# Changing a nanobody loop by loop against a MafI family immunity protein

The target is a MafI family immunity protein from Streptomyces erythrochromogenes, possibly a single domain of it. Immunity proteins generally protect a bacterium from a partner toxin. The binder is a nanobody, a single antibody domain that mostly grips its target through three loops, CDR1 to CDR3.

Target: MTVDRETLQAGWNQTRGHLEAARNHLAGLPHVDLSATLEFLEYNELELAFDCLAELGGDLDLPLGFWEHLDRAAREMRLYSDALHKPHLTAADLCRRHIAAASEQE

Starting nanobody: QVQLVESGGGLVQAGGSLRLSCAASGITFRKAKMAWYRQDPGKQRALVARISLLGSASYDDSVKGRFTISRDNAKNTVHLQMNSLKPEDTAVYYCNAYDGRSREEYWGQGTQVTVSS

Co-folded model of the target and the binder:
Amino acid sequence: MTVDRETLQAGWNQTRGHLEAARNHLAGLPHVDLSATLEFLEYNELELAFDCLAELGGDLDLPLGFWEHLDRAAREMRLYSDALHKPHLTAADLCRRHIAAASEQE
Amino acid sequence: QVQLVESGGGLVQAGGSLRLSCAASGITFRKAKMAWYRQDPGKQRALVARISLLGSASYDDSVKGRFTISRDNAKNTVHLQMNSLKPEDTAVYYCNAYDGRSREEYWGQGTQVTVSS
Repeated sequence: MTVDRETLQAGWNQTRGHLEAARNHLAGLPHVDLSATLEFLEYNELELAFDCLAELGGDLDLPLGFWEHLDRAAREMRLYSDALHKPHLTAADLCRRHIAAASEQE
Repeated sequence: QVQLVESGGGLVQAGGSLRLSCAASGITFRKAKMAWYRQDPGKQRALVARISLLGSASYDDSVKGRFTISRDNAKNTVHLQMNSLKPEDTAVYYCNAYDGRSREEYWGQGTQVTVSS
């Protein structure tokens, strides 16, 4: 049984929605270059878009909502899998650290 | 076929400098995360420095202020400028690439750096 086109597209649309919501936190901020992020979103390279957003956000004092959207995208794309077991190489580890730090401080 | 080829290693006196280079082929380089690792005899590889898709660098605390990672997307190369070298920097240095589209990680064969007292 193959997954139908509408189910696949709904899954990608949800992940893209989270990445766009995270991107909206960066919109209009000075000295933030979104050009790579916008390219990757345009061409549906969602993991690359995630990587750029996490890096850009890691240098900013953003609300938890930014990281929560990235966390949902990471879970949907399965970026926390064994293929990403080297957290110093992935933006997913940065996202986890921000989520964990917020949980400790409330 | 992805290949990472390191060069620039060698023997140098403490306080000296070396510049490591890694030439990448078979990968869309501008879309890869690049890093340098090193391995002491009998130990696991340890991260030395990494550079993101956007050019942001981070370093192990033991090399901060002495080592600089950089990338040249036009030449498909990543570099590690190593200054103020110490005997404890003696190791095999490996180039590493992660391609987020394929979710595959690649390693070079390593280049030896030896720092004498």

Residues are counted sequentially along each chain shown, not by an antibody numbering scheme.

The site on the target combines helices with nearby loops. It has many acids, including E39, E45, E47, D51 and E55, set around a greasy strip containing F40, L48, C52 and L56. A loop with P87, H88 and L89 borders it. In the starting model, the binder's CDR1 brings R30, K31 and K33 to the acids, CDR2 lays L53 and L54 on the greasy strip, and CDR3 reaches E47 with Y98 and R103.

Both the complexes and the effects on binding described here are computed, by modelling each interface and then scoring it; nothing is measured. Each variant is compared with the working design, meaning the best one so far.

## K33->Y

This variant swaps the CDR1 lysine K33 for tyrosine, and predicted affinity stays about level, so the working design keeps K33. The lysine forms a salt bridge with the target's D51. Y33 hydrogen-bonds to D51 instead and rests against P87. The pose also shifts: the binder's Y98 loses its hydrogen bond to E47 but gains contact with P87, and R103 loses its bond to the backbone of M77. The new contacts may roughly offset the lost ones.

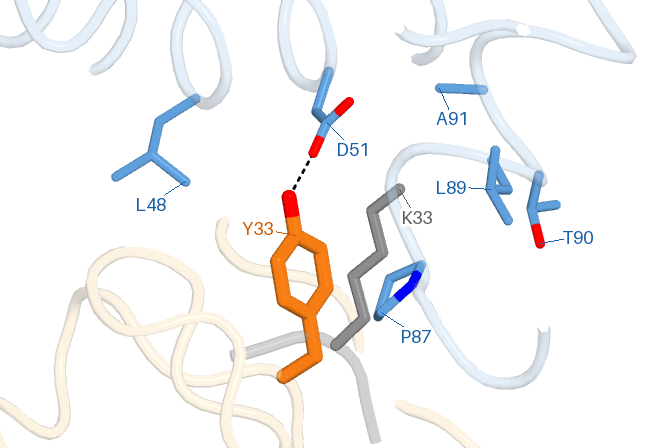
K33->Y near target residues D51, P87 and L89, with the old side chain in gray, the new one in orange and the target in blue. Dashes in these pictures mark polar contacts in a single prediction; some don't hold up in repeat predictions, and the text doesn't count them.

## Y98->W

Here the CDR3 tyrosine Y98 becomes tryptophan. Predicted affinity decreases, and Y98 stays. In the working design, Y98 hydrogen-bonds to the target's E47. W98 loses that bond and makes only marginal contact with K86 and L89. Tryptophan is aromatic too, but its extra bulk probably doesn't make up for the missing partner.

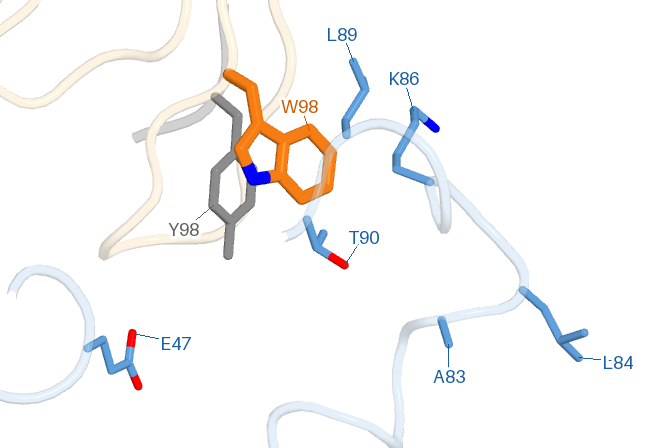
Y98->W near target residues E47, K86 and L89.

## R103->L

The next change replaces R103, also in CDR3, with leucine, and predicted affinity decreases. The working design is unchanged. R103 pairs its positive charge with E47 and hydrogen-bonds to the backbone of M77. With L103 the model finds no reliable placement, so no new contacts can be read from it. A likely reason for the drop is that leucine, being uncharged and nonpolar, can't replace either interaction.

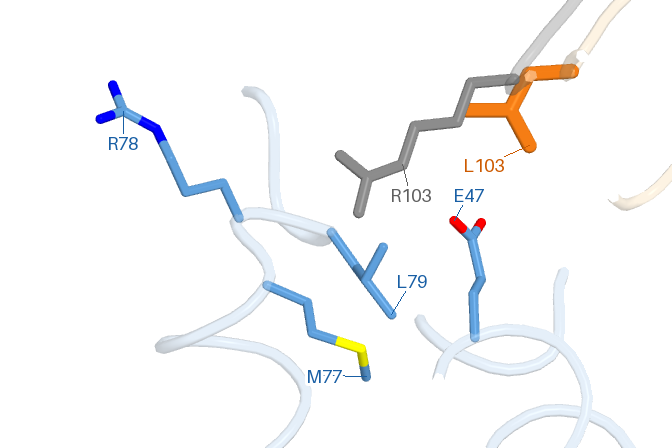
R103->L near target residues E47, M77 and R78.

## R30->N

Changing R30 in CDR1 to asparagine makes predicted affinity decrease sharply, and the change is dropped. R30 forms a salt bridge with the target's E39. Asparagine is polar but shorter and neutral, so it probably can't supply the charge this acid pairs with. The variant's pose is too uncertain to show what N30 does instead.

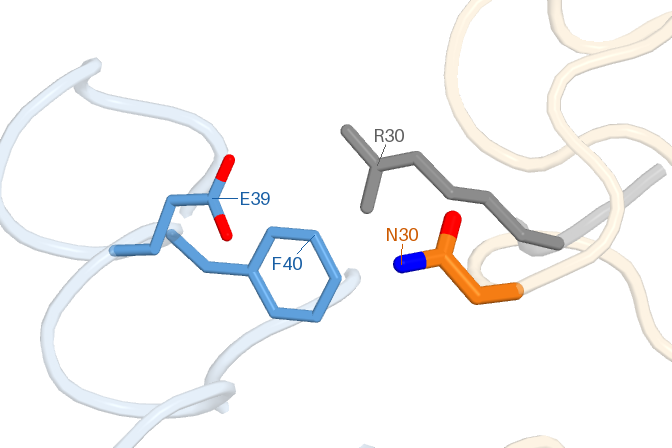
R30->N near target residues E39 and F40.

## Y98->F

This variant returns to Y98 and makes it phenylalanine, which removes only the hydroxyl group. Predicted affinity decreases, so tyrosine remains. The ring is still there, but the group that lets tyrosine's side chain hydrogen-bond to E47 is gone, which plausibly accounts for the loss. The modelled position of F98 is not dependable, so its own contacts stay unknown.

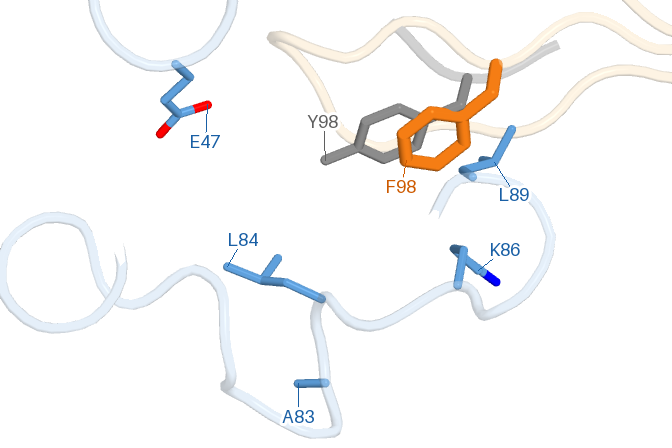
Y98->F near target residues E47, L84 and K86.

## Y98->R

With arginine at position 98, predicted affinity again decreases, and the working design stands. The hydrogen bond from Y98 to E47 disappears, and R98 sits close to the target's K86. Two positive charges near each other probably repel. Elsewhere, the binder's R103 gains a salt bridge with D82 but gives up its bond to the backbone of M77.

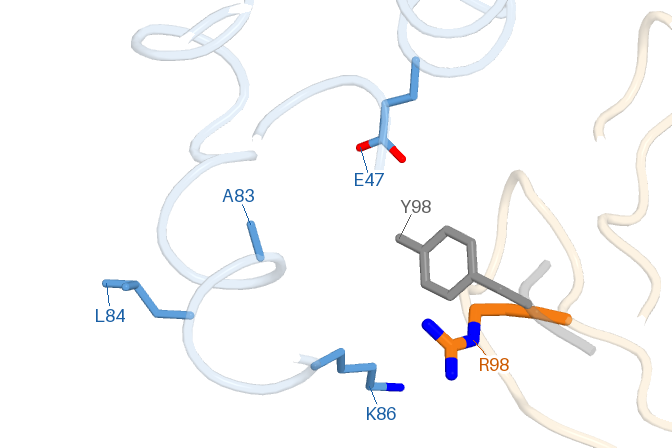
Y98->R near target residues E47, L84 and K86.

## L53->E

Now the CDR2 leucine L53 becomes glutamate, and predicted affinity falls a long way. L53 is retained. It lies against F40 and L48, part of the target's greasy strip. A charged side chain is a poor match for those neighbours, and the acids around them probably make a negative one worse still. The model gives no trustworthy pose for E53.

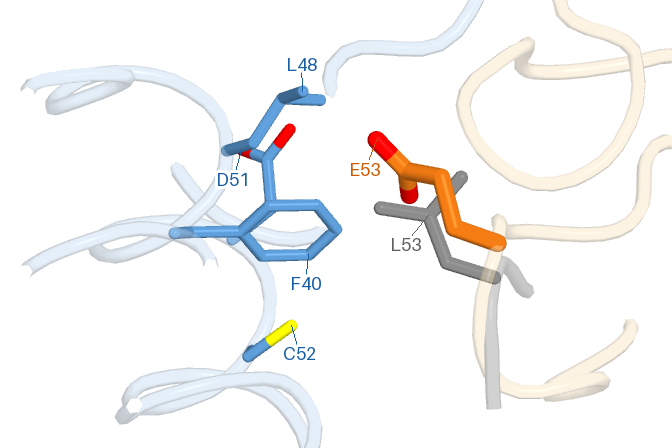
L53->E near target residues F40, L48 and D51.

## K31->Q

Replacing K31 in CDR1 with glutamine brings another large predicted decrease in affinity, so the lysine stays. K31 does two jobs: its chain lies along F40, E45 and L48, and its charge forms a salt bridge with E45. Glutamine is polar but neutral, so losing the charge is a reasonable explanation. The variant's interface is not modelled with confidence, so the fate of the other contacts is unclear.

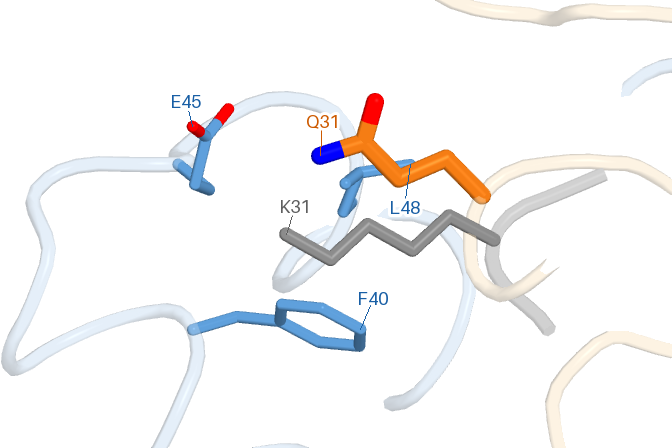
K31->Q near target residues F40, E45 and L48.

## S56->K

This change turns S56, in CDR2, into lysine. Predicted affinity increases greatly, and K56 is carried forward in a new working design. The serine only touches the target's E55. The lysine keeps that contact and adds a salt bridge with D59, an acid the starting design leaves unpaired. The longer reach and positive charge of lysine likely explain the gain.

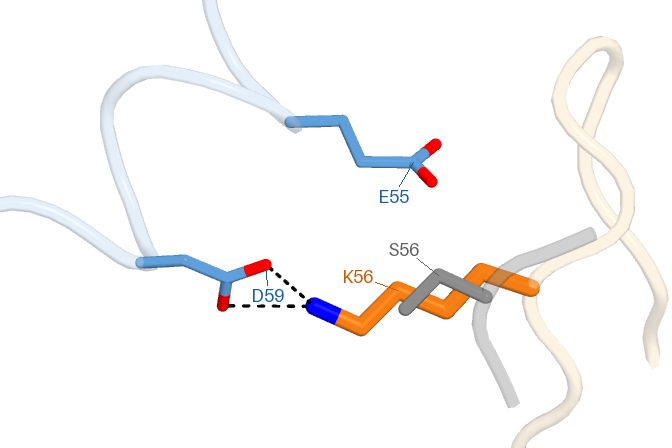
S56->K near target residues E55 and D59.

## R103->Y

On the design with K56, R103 becomes tyrosine, and predicted affinity decreases sharply. R103 is kept. Y103 still hydrogen-bonds to E47 and also packs against E47 and P87, but the salt bridge and the bond to the backbone of M77 are gone. The pose moves as well: Y98 swaps its bond with E47 for contact with P87, while K33 gains a bond to the backbone of P87. Keeping a hydrogen bond to E47 apparently doesn't replace a full charge pair.

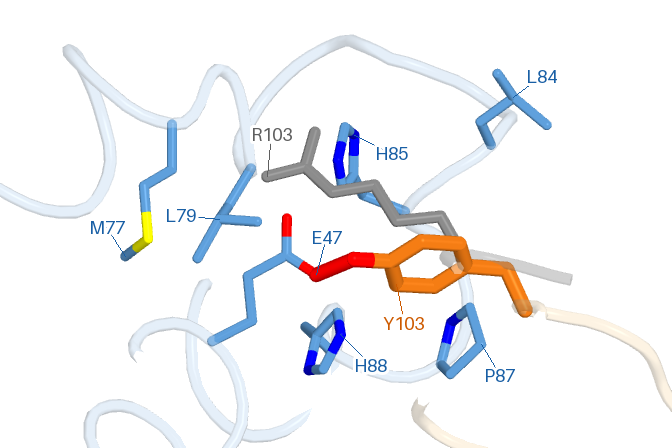
R103->Y near target residues E47, M77 and P87.

## K33->Y, with K56 in place

The earlier tyrosine change is repeated on the new working design, and this time predicted affinity decreases. K33 stays. Y33 again trades the salt bridge with D51 for a hydrogen bond, now without the contact with P87. Around it, Y98 loses its bond to E47 and packs on K86, R103 gains a salt bridge with D82, and K31 and R101 each lose a packing contact. Giving up the charge pair with D51 may cost more when nothing at P87 compensates.

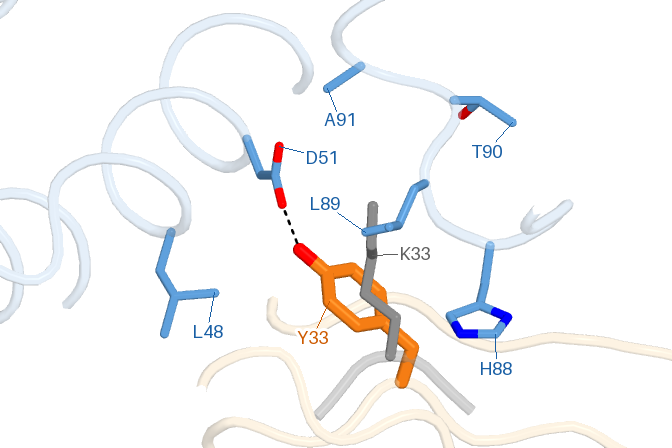
K33->Y in the design carrying K56, near target residues D51, H88 and L89.

## R50->D

R50, in CDR2, becomes aspartate here, which reverses its charge. Predicted affinity hardly moves, and R50 remains. In this working design neither R50 nor D50 holds a lasting contact with the target, which fits the flat result. The contacts don't explain everything, though: K33 loses its salt bridge with D51, while Y98 gains only some packing on L89.

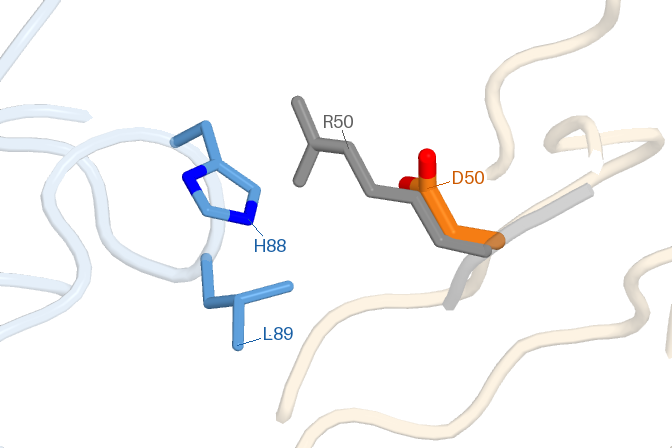
R50->D near target residues H88 and L89.

## L53->D

Aspartate at position 53 makes predicted affinity decrease sharply, so the working design keeps leucine. L53 packs on L48 in the current model. Aspartate is short and negatively charged, probably a bad match for a greasy residue with acids close by. No firm pose emerges for D53.

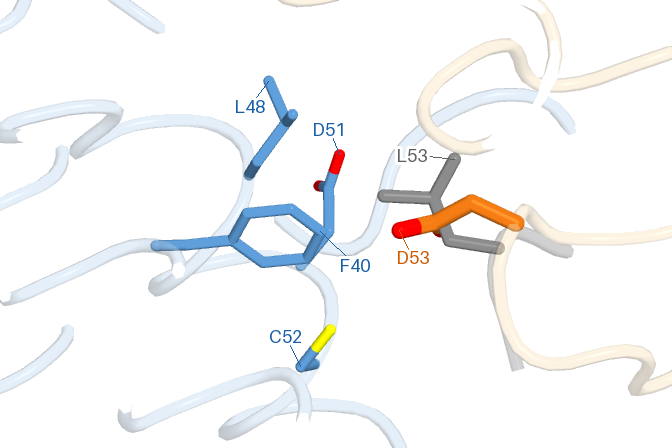
L53->D near target residues F40, L48 and D51, with the variant laid onto the earlier design's pose.

## S52->G

In this variant S52, in CDR2, becomes glycine, which strips away its side chain. Predicted affinity increases, and G52 joins K56 in the working design. The hydrogen bond from S52 to E55 is lost, and G52 itself hardly meets that acid. However, the backbones of L53 and L54 now both hydrogen-bond to E55, and L53 also packs on C52. K31 loses its packing on E45. The smaller residue may let the loop sit better against the helix.

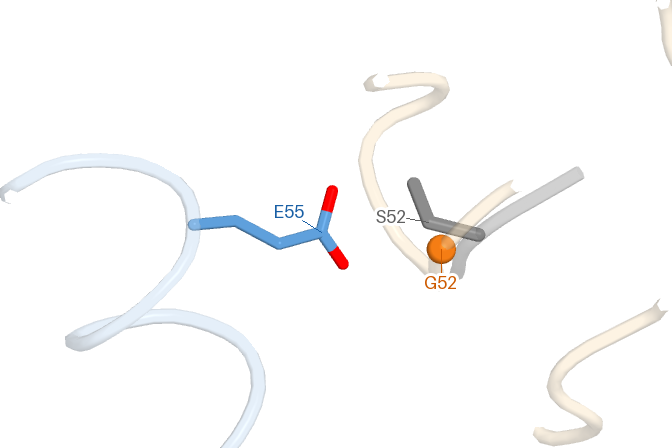
S52->G near target residue E55.

## Y98->G

Glycine replaces Y98, and predicted affinity decreases; the tyrosine stays. In the current working design, Y98 hydrogen-bonds to E47 and packs on both E47 and H88. G98 has no side chain to do either, which likely explains the drop. The neighbouring R101 also loses its packing on E45.

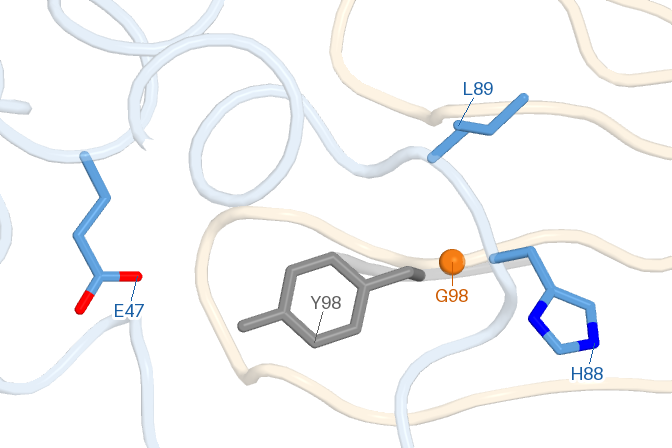
Y98->G near target residues E47, H88 and L89.

## L53->V

Changing L53 to valine keeps the side chain greasy but shortens it. Predicted affinity decreases, and leucine is retained. V53 still makes the backbone hydrogen bond to E55, yet it packs on F40 rather than on L48 and C52. The shorter side chain probably fills this spot less well. R101 again loses its contact with E45.

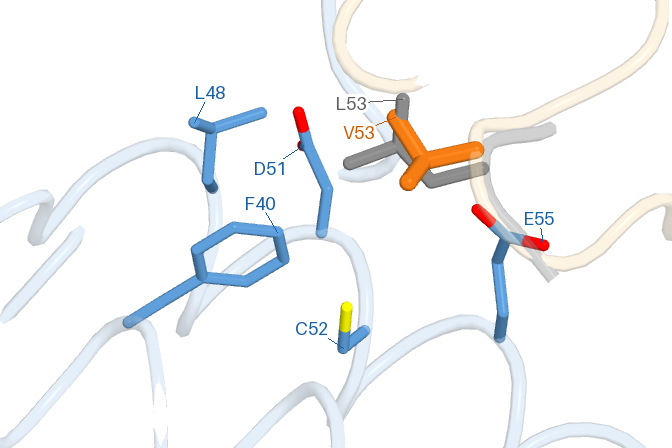
L53->V near target residues F40, L48 and C52.

## L54->W

The neighbouring CDR2 leucine, L54, becomes tryptophan, with a large predicted decrease in affinity. L54 stays. It packs on C52, E55 and L56, and its backbone hydrogen-bonds to E55. Tryptophan is also largely greasy but far bulkier, so it may simply not fit here. The model can't place W54 reliably, so this remains a guess.

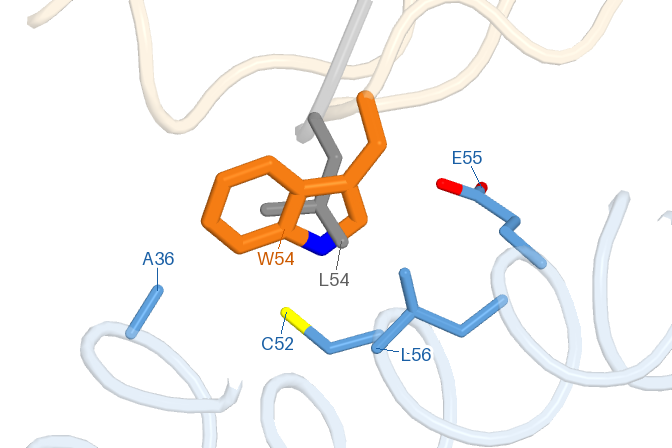
L54->W near target residues C52, E55 and L56.

## Y98->H

Finally, histidine takes the place of Y98. Predicted affinity decreases, and the working design is unchanged. H98 packs on P87 but loses the hydrogen bond to E47 and the packing on E47 and H88. R101 loses contact with E45, while the backbone of G55 gains a bond to E55. Histidine is polar and aromatic, but that apparently isn't enough without the link to E47.

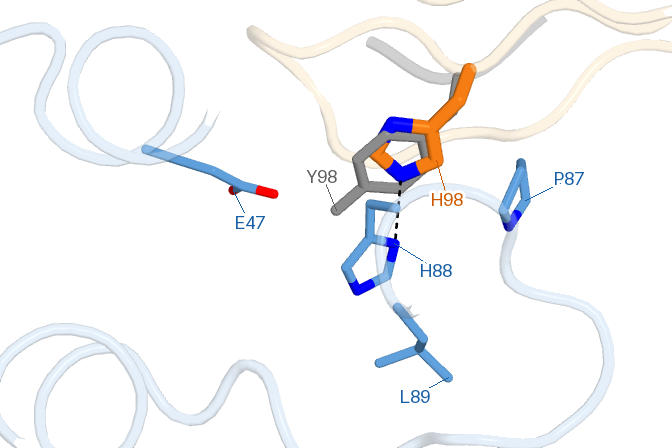
Y98->H near target residues E47, P87 and H88.

## The design that comes out

The best design carries two changes from the start, S52->G and S56->K. Its predicted affinity is far higher than the starting design's, and its interface is modelled with confidence.

Final design: QVQLVESGGGLVQAGGSLRLSCAASGITFRKAKMAWYRQDPGKQRALVARIGLLGKASYDDSVKGRFTISRDNAKNTVHLQMNSLKPEDTAVYYCNAYDGRSREEYWGQGTQVTVSS

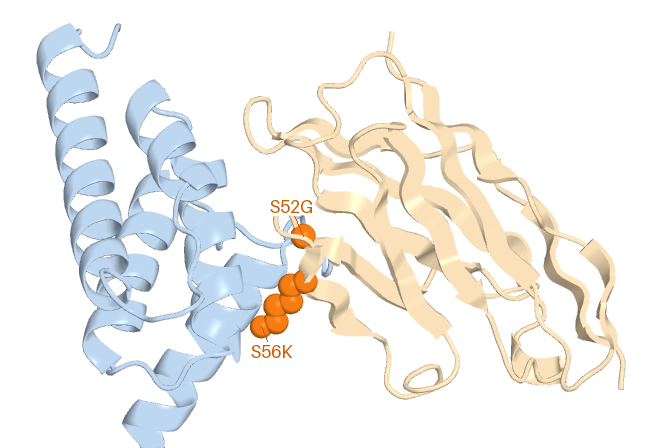
The whole final complex, with the target in pale blue, the binder in pale orange and the side chains that differ from the start as orange spheres.

## What this target wants from a binder

The predictions favor positive charges set opposite the target's acids. In the final model R30 pairs with E39, K31 with E45, K33 with D51, K56 with D59 and R103 with E47. Neutral replacements at 30, 31 and 103 all lower predicted affinity, even when tyrosine at 103 keeps a hydrogen bond to E47. Position 33 is less clear-cut: tyrosine holds level in the starting design and loses only once K56 is present.

Between those charges, CDR2 needs greasy side chains of the right size. Leucine is favored at 53, where valine is worse and the acids are much worse. It is also favored at 54, where tryptophan is the only alternative tried. At 52, glycine does better than serine, perhaps because the backbone beside it can then bond to E55.

Position 98 favors tyrosine, which offers a ring and a hydroxyl together. Tryptophan, phenylalanine, arginine, glycine and histidine all lose the bond to E47, and all score worse. Position 50 looks tolerant, since aspartate there changes little, although the final model does show R50 touching T90.

What to avoid, then, is negative charge against the greasy strip, extra bulk at 54, arginine near K86, and giving up a charge pair for a merely polar contact.